# Side-chain swaps in a nanobody against a Roseiflexus kinase

The target is a putative anti-sigma regulatory factor, a serine/threonine protein kinase from Roseiflexus.

Target sequence: MHTFMPDTQHIHVASGYDVVLVRQHVRQMARESGFTLPLQARMTAVVSEIARMALDHHWNADFTFRRITHRGYNEIEVLCRSDCMRRDQESVAGLLHDVQALIGDGTLVVNQHIGQLTIRFHA

Starting nanobody, numbered sequentially: QVQLQESGGGLVQAGGSLRLSCAASGNNYLIFRMGWYRQAPGKEREFVASIFLKGRTYYADSVKGRFTISRDNAKNTVYLQMNSLKPEDTAVYYCAVGAIKLGGYLPVPDYWGQGTQVTVSS

Here is the predicted structure of the unmutated complex.
């Protein structure tokens, strides 16, 4: 049984071009999912900054993007996975704290695990 | 558009100090991250340091303990204090910012300065 039909994309980040791809993809997903323009901008900024940190600190990170449709709303999940992130966990936590302040209340949930960062946006 | 004006580069002897500045201007932008990158001849541009609106800082391993980044939010200006300079720090230093356009909520490209030369002689 499959209760969701997610739209999934994968992007590996190793260059500035890849950061642009991540930015463009999440913005497009948010637009297609009916997110408001202010939220699209905030989502794009958050995900872009995580991709920038991954590039700047040589995480060699893989980003996975999933659209999850629920009854009455859409959710976008961004998963960033890197073995190198384990060495930078304090920096990651700090970055997340700073970028969450940009987003404001209630529309972003961020979870950090060893070597993995999961970001969920919902309307 | 965000415009960036860098200053403070120059020639300094090894072991010396130098302070870079970068002022950001633009209508209807929130500048949430300001930072410095550098590029030496024949090398790729590399991250040096960044600072977020609330003051949290990040540094490349090669500069930790020697460089200090700070910002003046009222002036949208970022500073890089560079101490204990080494010949390996010789590079063009670029200011870069992360910004959100208020009111329009449009995708914002990376904004980069023109660069300022730092040369460290032995």
């Amino acid at each position: 049984m499959h209760t969701f039909m997610p739209d999934t994309q994968h992007i590996h980040v190793a260059s500035g071009y890849d950061v642009v791809l991540v930015r463009q993809h999440v913005r497009q997903m948010a637009r297609e999912s009916g997110f408001t323009l202010p939220l699209q901008a905030r989502m794009t900024a958050v995900v872009s900054e995580i991709a920038r940190m991954a590039l700047d600190h040589h995480w060699n990170a893989d980003f996975t993007f999933r659209r999850i449709t629920h009854r009455g709303y859409n959710e976008i999940e961004v998963l960033c996975r890197s073995d190198c992130m384990r060495r930078d966990q304090e920096s990651v936590a700090g970055l997340l704290h700073d970028v969450q302040a940009l987003i404001g209340d209630g529309t972003l949930v961020v979870n950090q695990h060893i070597g993995q960062l999961t970001i969920r946006f919902h309307a | 558009q965000v415009q960036l004006q860098e200053s403070g580069g120059g020639l300094v002897q090894a072991g010396g100090s130098l302070r870079l500045s970068c002022a950001a201007s633009g209508n209807n932008y929130l500048i949430f991250r300001m930072g410095w990158y550098r590029q030496a001849p024949g090398k790729e541009r590399e991250f040096v340091a960044s600072i977020f609106l609330k003051g949290r800082t990040y540094y490349a391993d090669s500069v930790k303990g020697r460089f200090t980044i700070s910002r003046d939010n009222a002036k949208n200006t970022v500073y890089l204090q560079m101490n204990s300079l080494k010949p390996e720090d010789t590079a063009v230093y670029y200011c870069a910012v992360g910004a959100i356009k208020l009111g329009g909520y449009l995708p914002v490209p990376d904004y980069w300065g023109q660069g300022t030369q730092v040369t460290v002689s032995s």

Nothing here is measured; every structure and every effect on binding is a computed prediction.

## CDR1 and CDR2

The binder's Leu30, in CDR1, only grazes target Leu102. Which way does swapping leucine 30 to tyrosine shift affinity?

Prediction: Sharply downward. No reliable bound arrangement emerges, and so slight an original contact does not explain the loss.

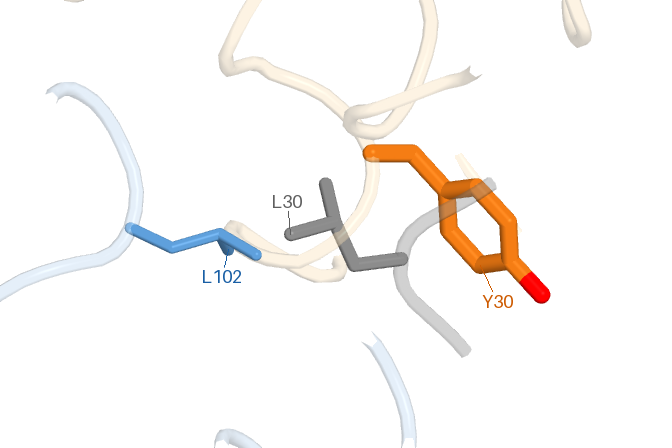
Leucine 30 to tyrosine near target Leu102, with the old side chain gray, the new one orange and the target blue. In every panel, a dashed line is a polar contact in that particular model; a bond that most other predictions lack is treated as absent in the text.

In CDR2, binder Phe52 rests against target Leu95 and Asp98. Does phenylalanine 52 to proline weaken binding?

Prediction: Yes, greatly. The binder cannot be placed with confidence. Proline removes the aromatic surface and may also distort the backbone.

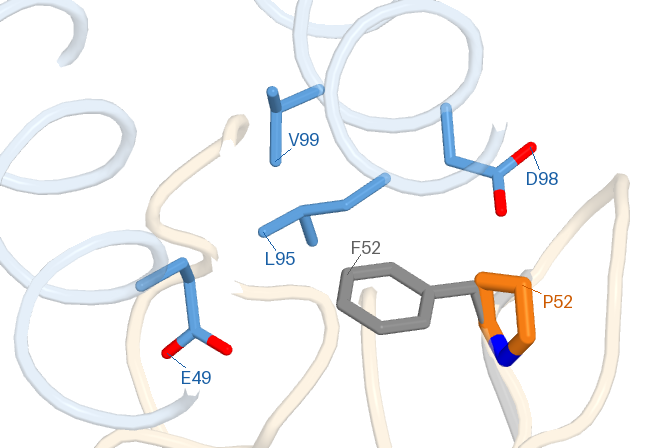
Phenylalanine 52 to proline, overlaid on the earlier pose, with target Glu49, Leu95, Asp98 and Val99.

## CDR3 and the end of CDR2

Binder Pro109, in CDR3, has no lasting contact with the target. What does proline 109 to glutamate do to affinity?

Prediction: It raises it, and this variant becomes the baseline for further swaps. Glu109 makes no steady contact either, but binder Tyr105 gains a backbone hydrogen bond to target Arg27. The benefit may be indirect, through a change in loop shape.

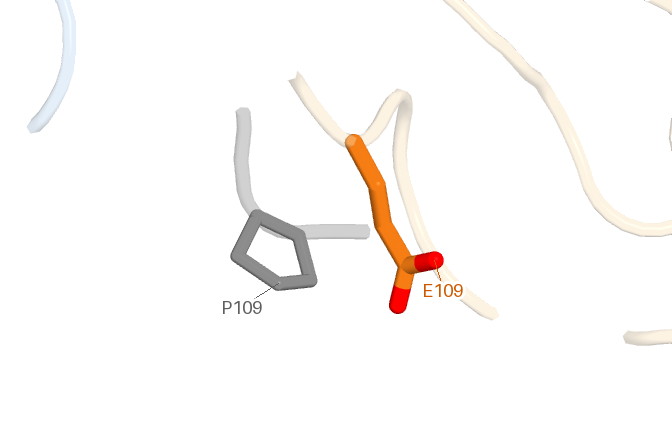
Proline 109 to glutamate, with no target residue near enough to draw.

Binder Tyr58, in CDR2, lies against target Met53 and Ser91 and hydrogen-bonds to the backbone of Leu95. Binder Leu106, in CDR3, brushes target Arg27 and Ala41. Good or bad for binding: tyrosine 58 to glutamate with leucine 106 to proline?

Prediction: Good, and both swaps join the baseline. Glu58 meets target His57 and Ser91 with hydrogen bonds, while Pro106 has no steady contact. Neighbours shift too: binder Phe32 gains target Ala45, and binder Phe52 trades target Leu95 for Glu49. Binder Tyr105 leaves target Leu37 and now leans on Arg27 without the hydrogen bond. The new polar contacts or a stiffer loop could help, but neither swap is tested alone.

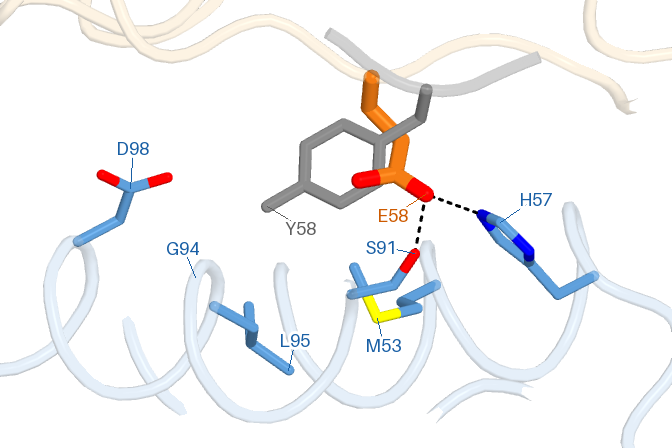
Tyrosine 58 to glutamate, with target Met53, His57, Ser91 and Leu95.

## Charged and aromatic contacts

Binder Asp110, in CDR3, forms salt bridges with target Arg23 and Arg52. Does aspartate 110 to tyrosine improve binding?

Prediction: No, it makes binding much worse. Tyr110 touches target Arg23 and Ser48 and hydrogen-bonds to Glu49, which apparently cannot replace a negative charge between arginines.

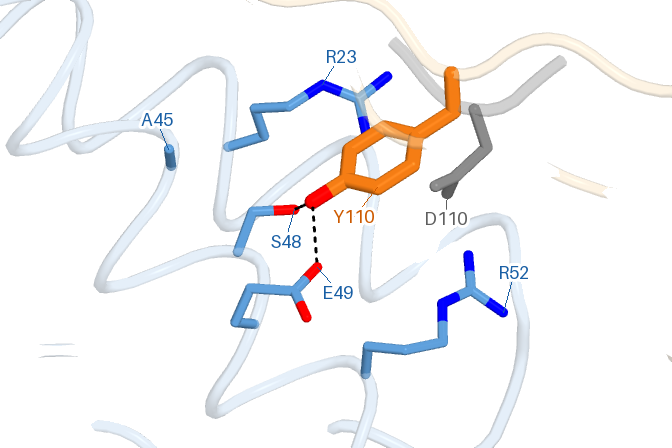
Aspartate 110 to tyrosine, with target Arg23, Ser48, Glu49 and Arg52.

Binder Arg56, in CDR2, lies along target Gly94 and Asp98, hydrogen-bonding to the glycine's backbone and forming a salt bridge with the aspartate. If I swap arginine 56 to glutamine, does binding go down?

Prediction: Yes, it drops steeply, and the binder's position becomes uncertain. The shorter, neutral glutamine probably cannot hold target Asp98 as arginine does.

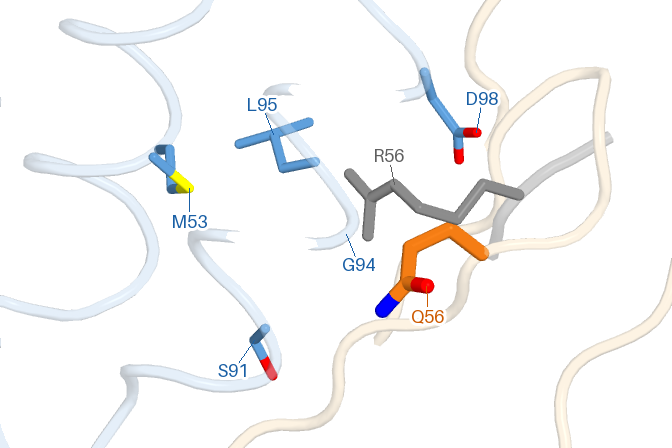
Arginine 56 to glutamine, with target Gly94, Leu95 and Asp98.

Binder Phe52 now touches target Glu49, Asp98 and Leu102. Which way does phenylalanine 52 to leucine move affinity?

Prediction: Far downward. Leu52 keeps only target Asp98, suggesting that a smaller, branched side chain cannot cover the same surface.

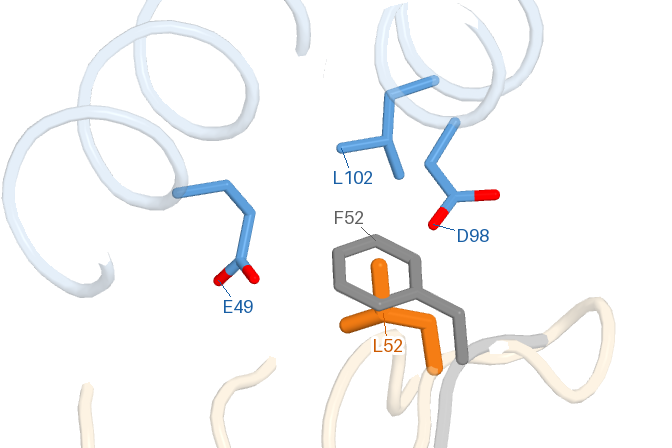
Phenylalanine 52 to leucine, with target Glu49, Asp98 and Leu102.

Binder Phe32, in CDR1, covers target Ala45, Glu49 and Leu102, while binder Asp110 pairs with target Arg23 and Arg52. Does phenylalanine 32 to leucine with aspartate 110 to tryptophan weaken binding?

Prediction: Yes, severely, leaving no trustworthy model of the complex. Losing the charge at 110 could be enough, so the effect of Leu32 is unknown.

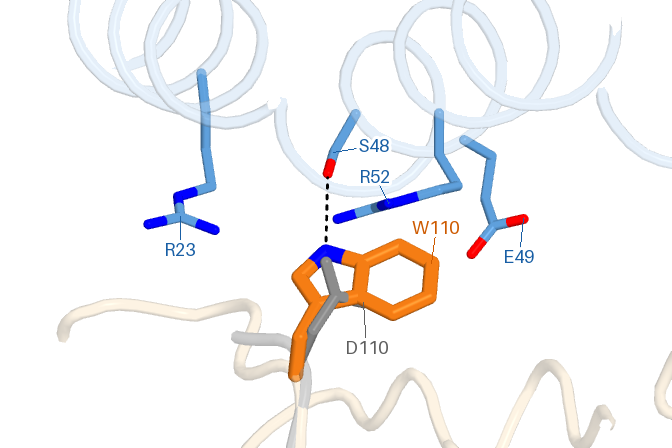
Aspartate 110 to tryptophan, with target Arg23, Ser48, Glu49 and Arg52.

Binder Tyr105, in CDR3, leans on target Arg27. What does tyrosine 105 to aspartate do to affinity?

Prediction: It raises it, and the swap enters the baseline. Asp105 forms a salt bridge with target Arg27, although binder Pro107 loses touch with target Thr44. An opposite charge seems to suit this arginine better than a ring does.

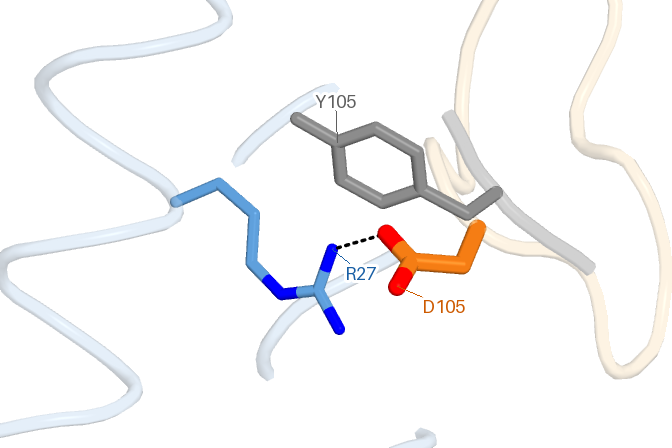
Tyrosine 105 to aspartate, with target Arg27.

## The loops against the target's helices

In this baseline, binder Phe52 contacts target Asp98 and Leu102, and its CDR2 neighbour Lys54 rests on target Ala101. Good or bad for binding: phenylalanine 52 to leucine with lysine 54 to methionine?

Prediction: Very bad. Met54 keeps target Ala101, but Leu52 loses target Leu102. Binder Arg56 gives up its hydrogen bond to target Gly94, while binder Arg33 gains a salt bridge to target Asp56. The missing ring is a plausible cause; methionine's share is unclear.

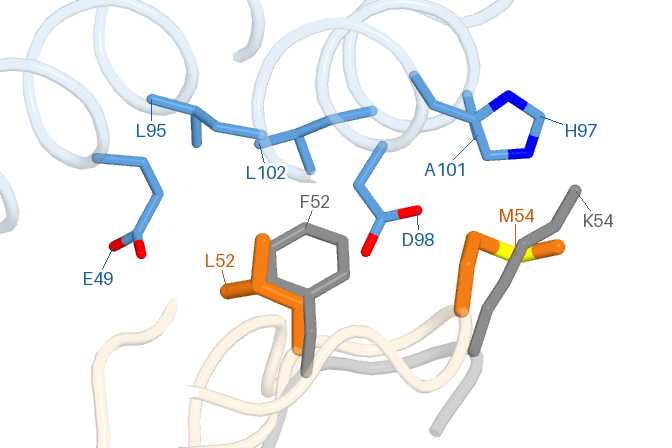
Phenylalanine 52 to leucine and lysine 54 to methionine, with target Asp98, Ala101 and Leu102.

Starting again from binder Phe52 on target Asp98 and Leu102, does phenylalanine 52 to leucine alone improve binding?

Prediction: No, it makes binding far worse. Leu52 reaches target Glu49 and Asp98 but misses Leu102, and binder Arg56 again loses its bond to target Gly94. Leucine is costly even without Met54, perhaps because the ring also steadies nearby contacts.

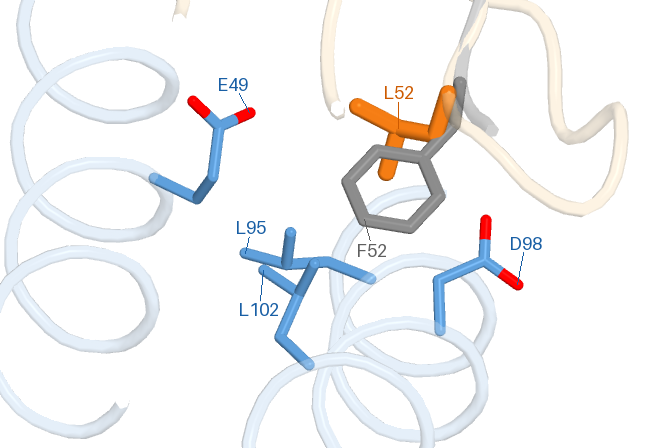
Phenylalanine 52 to leucine, with target Glu49, Leu95, Asp98 and Leu102.

Binder Asp105 has a salt bridge to target Arg27. If I swap aspartate 105 to proline, does binding go down?

Prediction: Yes, it drops a long way. Pro105 scarcely reaches the arginine. Farther off, binder Lys54 leaves target Ala101, and binder Glu58 loses target Met53 and its hydrogen bond to Ser91. The lost charge probably matters, and proline may also alter how the binder sits.

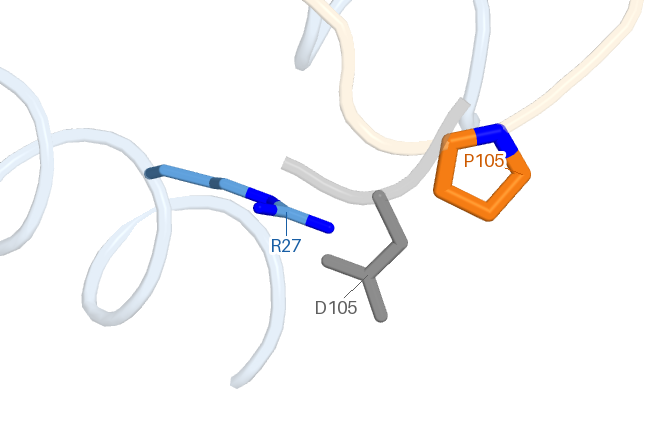
Aspartate 105 to proline, with target Arg27.

The ring of binder Phe52 sits against target Asp98 and Leu102. In which direction does phenylalanine 52 to tyrosine shift affinity?

Prediction: Downward, though less than with leucine. Tyr52 keeps target Asp98 and hydrogen-bonds to Glu49 but loses Leu102, and binder Lys54 slips off target Ala101. The hydroxyl may draw the ring away from its nonpolar partner.

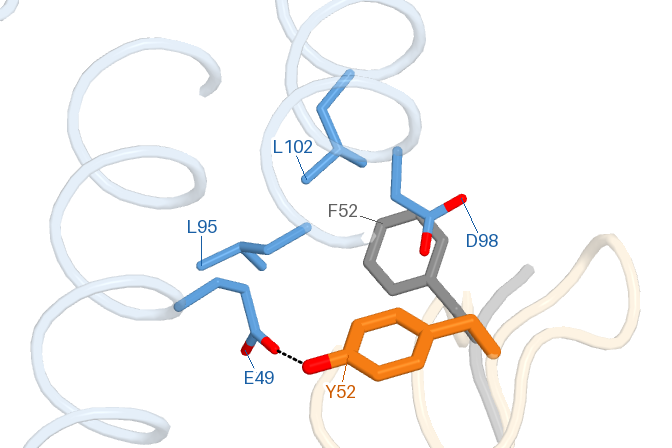
Phenylalanine 52 to tyrosine, with target Glu49, Asp98 and Leu102.

Binder Arg56 still engages the backbone of target Gly94 and the charge of Asp98. Does arginine 56 to leucine weaken binding?

Prediction: Yes, by a wide margin. Leu56 settles against target Gly94 and Leu95 without the hydrogen bond or salt bridge. As with glutamine, the likely shortfall is in charge and reach.

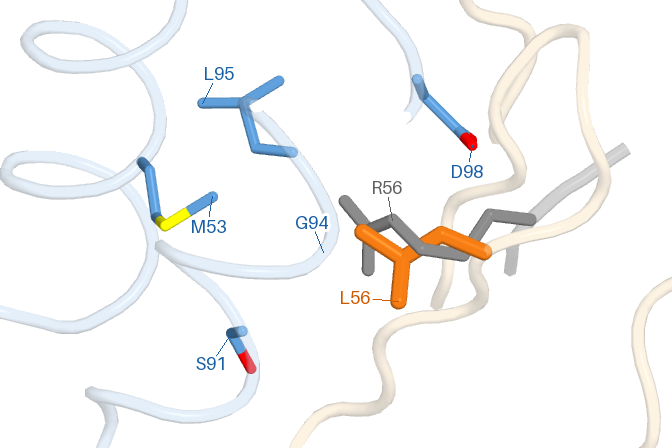
Arginine 56 to leucine, with target Gly94, Leu95 and Asp98.

Binder Asp110 bridges target Arg23 and Arg52. What does aspartate 110 to threonine do to affinity?

Prediction: It lowers it sharply. Thr110 only skims target Arg23, and binder Glu58 loses target Ser91. With small and large neutral replacements alike faring badly, charge seems to matter more than size here.

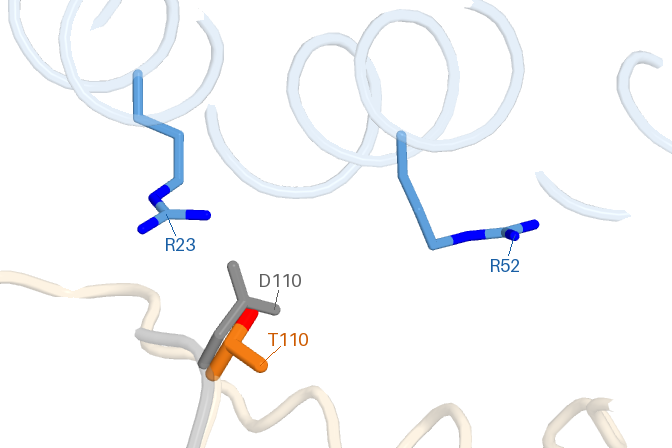
Aspartate 110 to threonine, with target Arg23 and Arg52.

Binder Arg33, in CDR1, forms a salt bridge with target Glu49 and lies against the like-charged target Arg52. Binder Val108, in CDR3, nestles against target Arg23, Thr44 and Ala45. Good or bad for binding: arginine 33 to glycine with valine 108 to glutamine?

Prediction: Very bad, with no dependable bound structure. Glycine removes the salt bridge and glutamine may fit poorly in valine's place, but their effects cannot be separated.

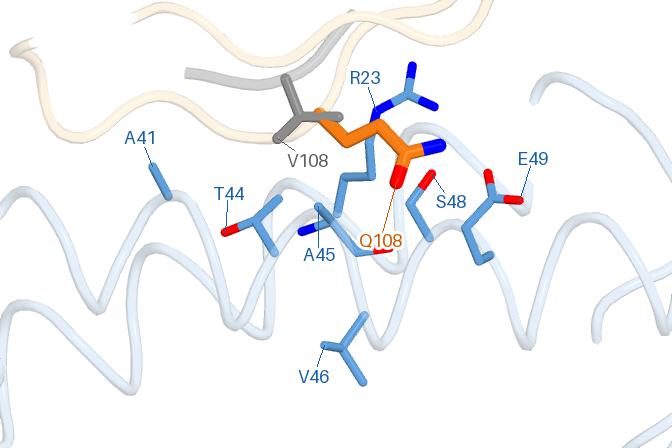
Valine 108 to glutamine, overlaid on the earlier pose, with target Arg23, Thr44 and Ala45.

## The whole interface

The best design carries tyrosine 58 to glutamate, tyrosine 105 to aspartate, leucine 106 to proline and proline 109 to glutamate. It is predicted to bind far better than the starting nanobody, with a confidently modelled interface.

Final sequence: QVQLQESGGGLVQAGGSLRLSCAASGNNYLIFRMGWYRQAPGKEREFVASIFLKGRTEYADSVKGRFTISRDNAKNTVYLQMNSLKPEDTAVYYCAVGAIKLGGDPPVEDYWGQGTQVTVSS

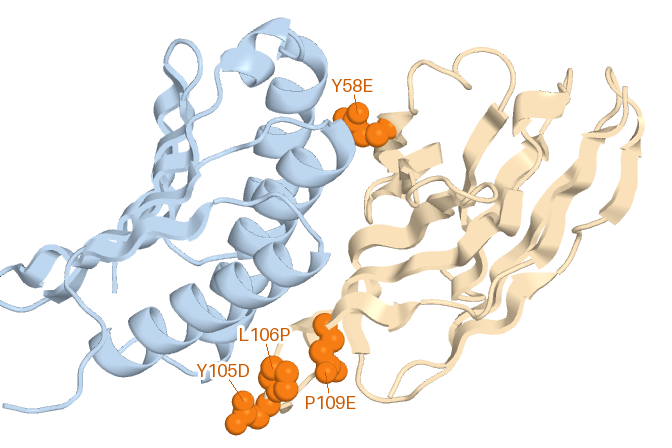
The final complex, with the target pale blue, the binder pale orange and the changed side chains as orange spheres.

What does this target want from a binder?

The predictions favor complementary charges along its helices: binder Asp110 for target Arg23 and Arg52, binder Asp105 for target Arg27, and binder Arg56 for target Asp98 and the Gly94 backbone. At binder position 52 they favor phenylalanine, whose ring reaches target Leu102. Binder Glu109 is also preferred, despite lacking a steady contact.

Support for other binder residues comes only from paired swaps. Glu58, facing target His57 and Ser91, is favored together with binder Pro106. The binder's aromatic Phe32, positive Arg33 and compact Val108 cover the area around target Ala45 and Glu49 and look worth keeping.

The predictions argue against neutral replacements at binder positions 56 and 110, proline at 52 or 105, leucine or tyrosine at 52, and tyrosine at 30.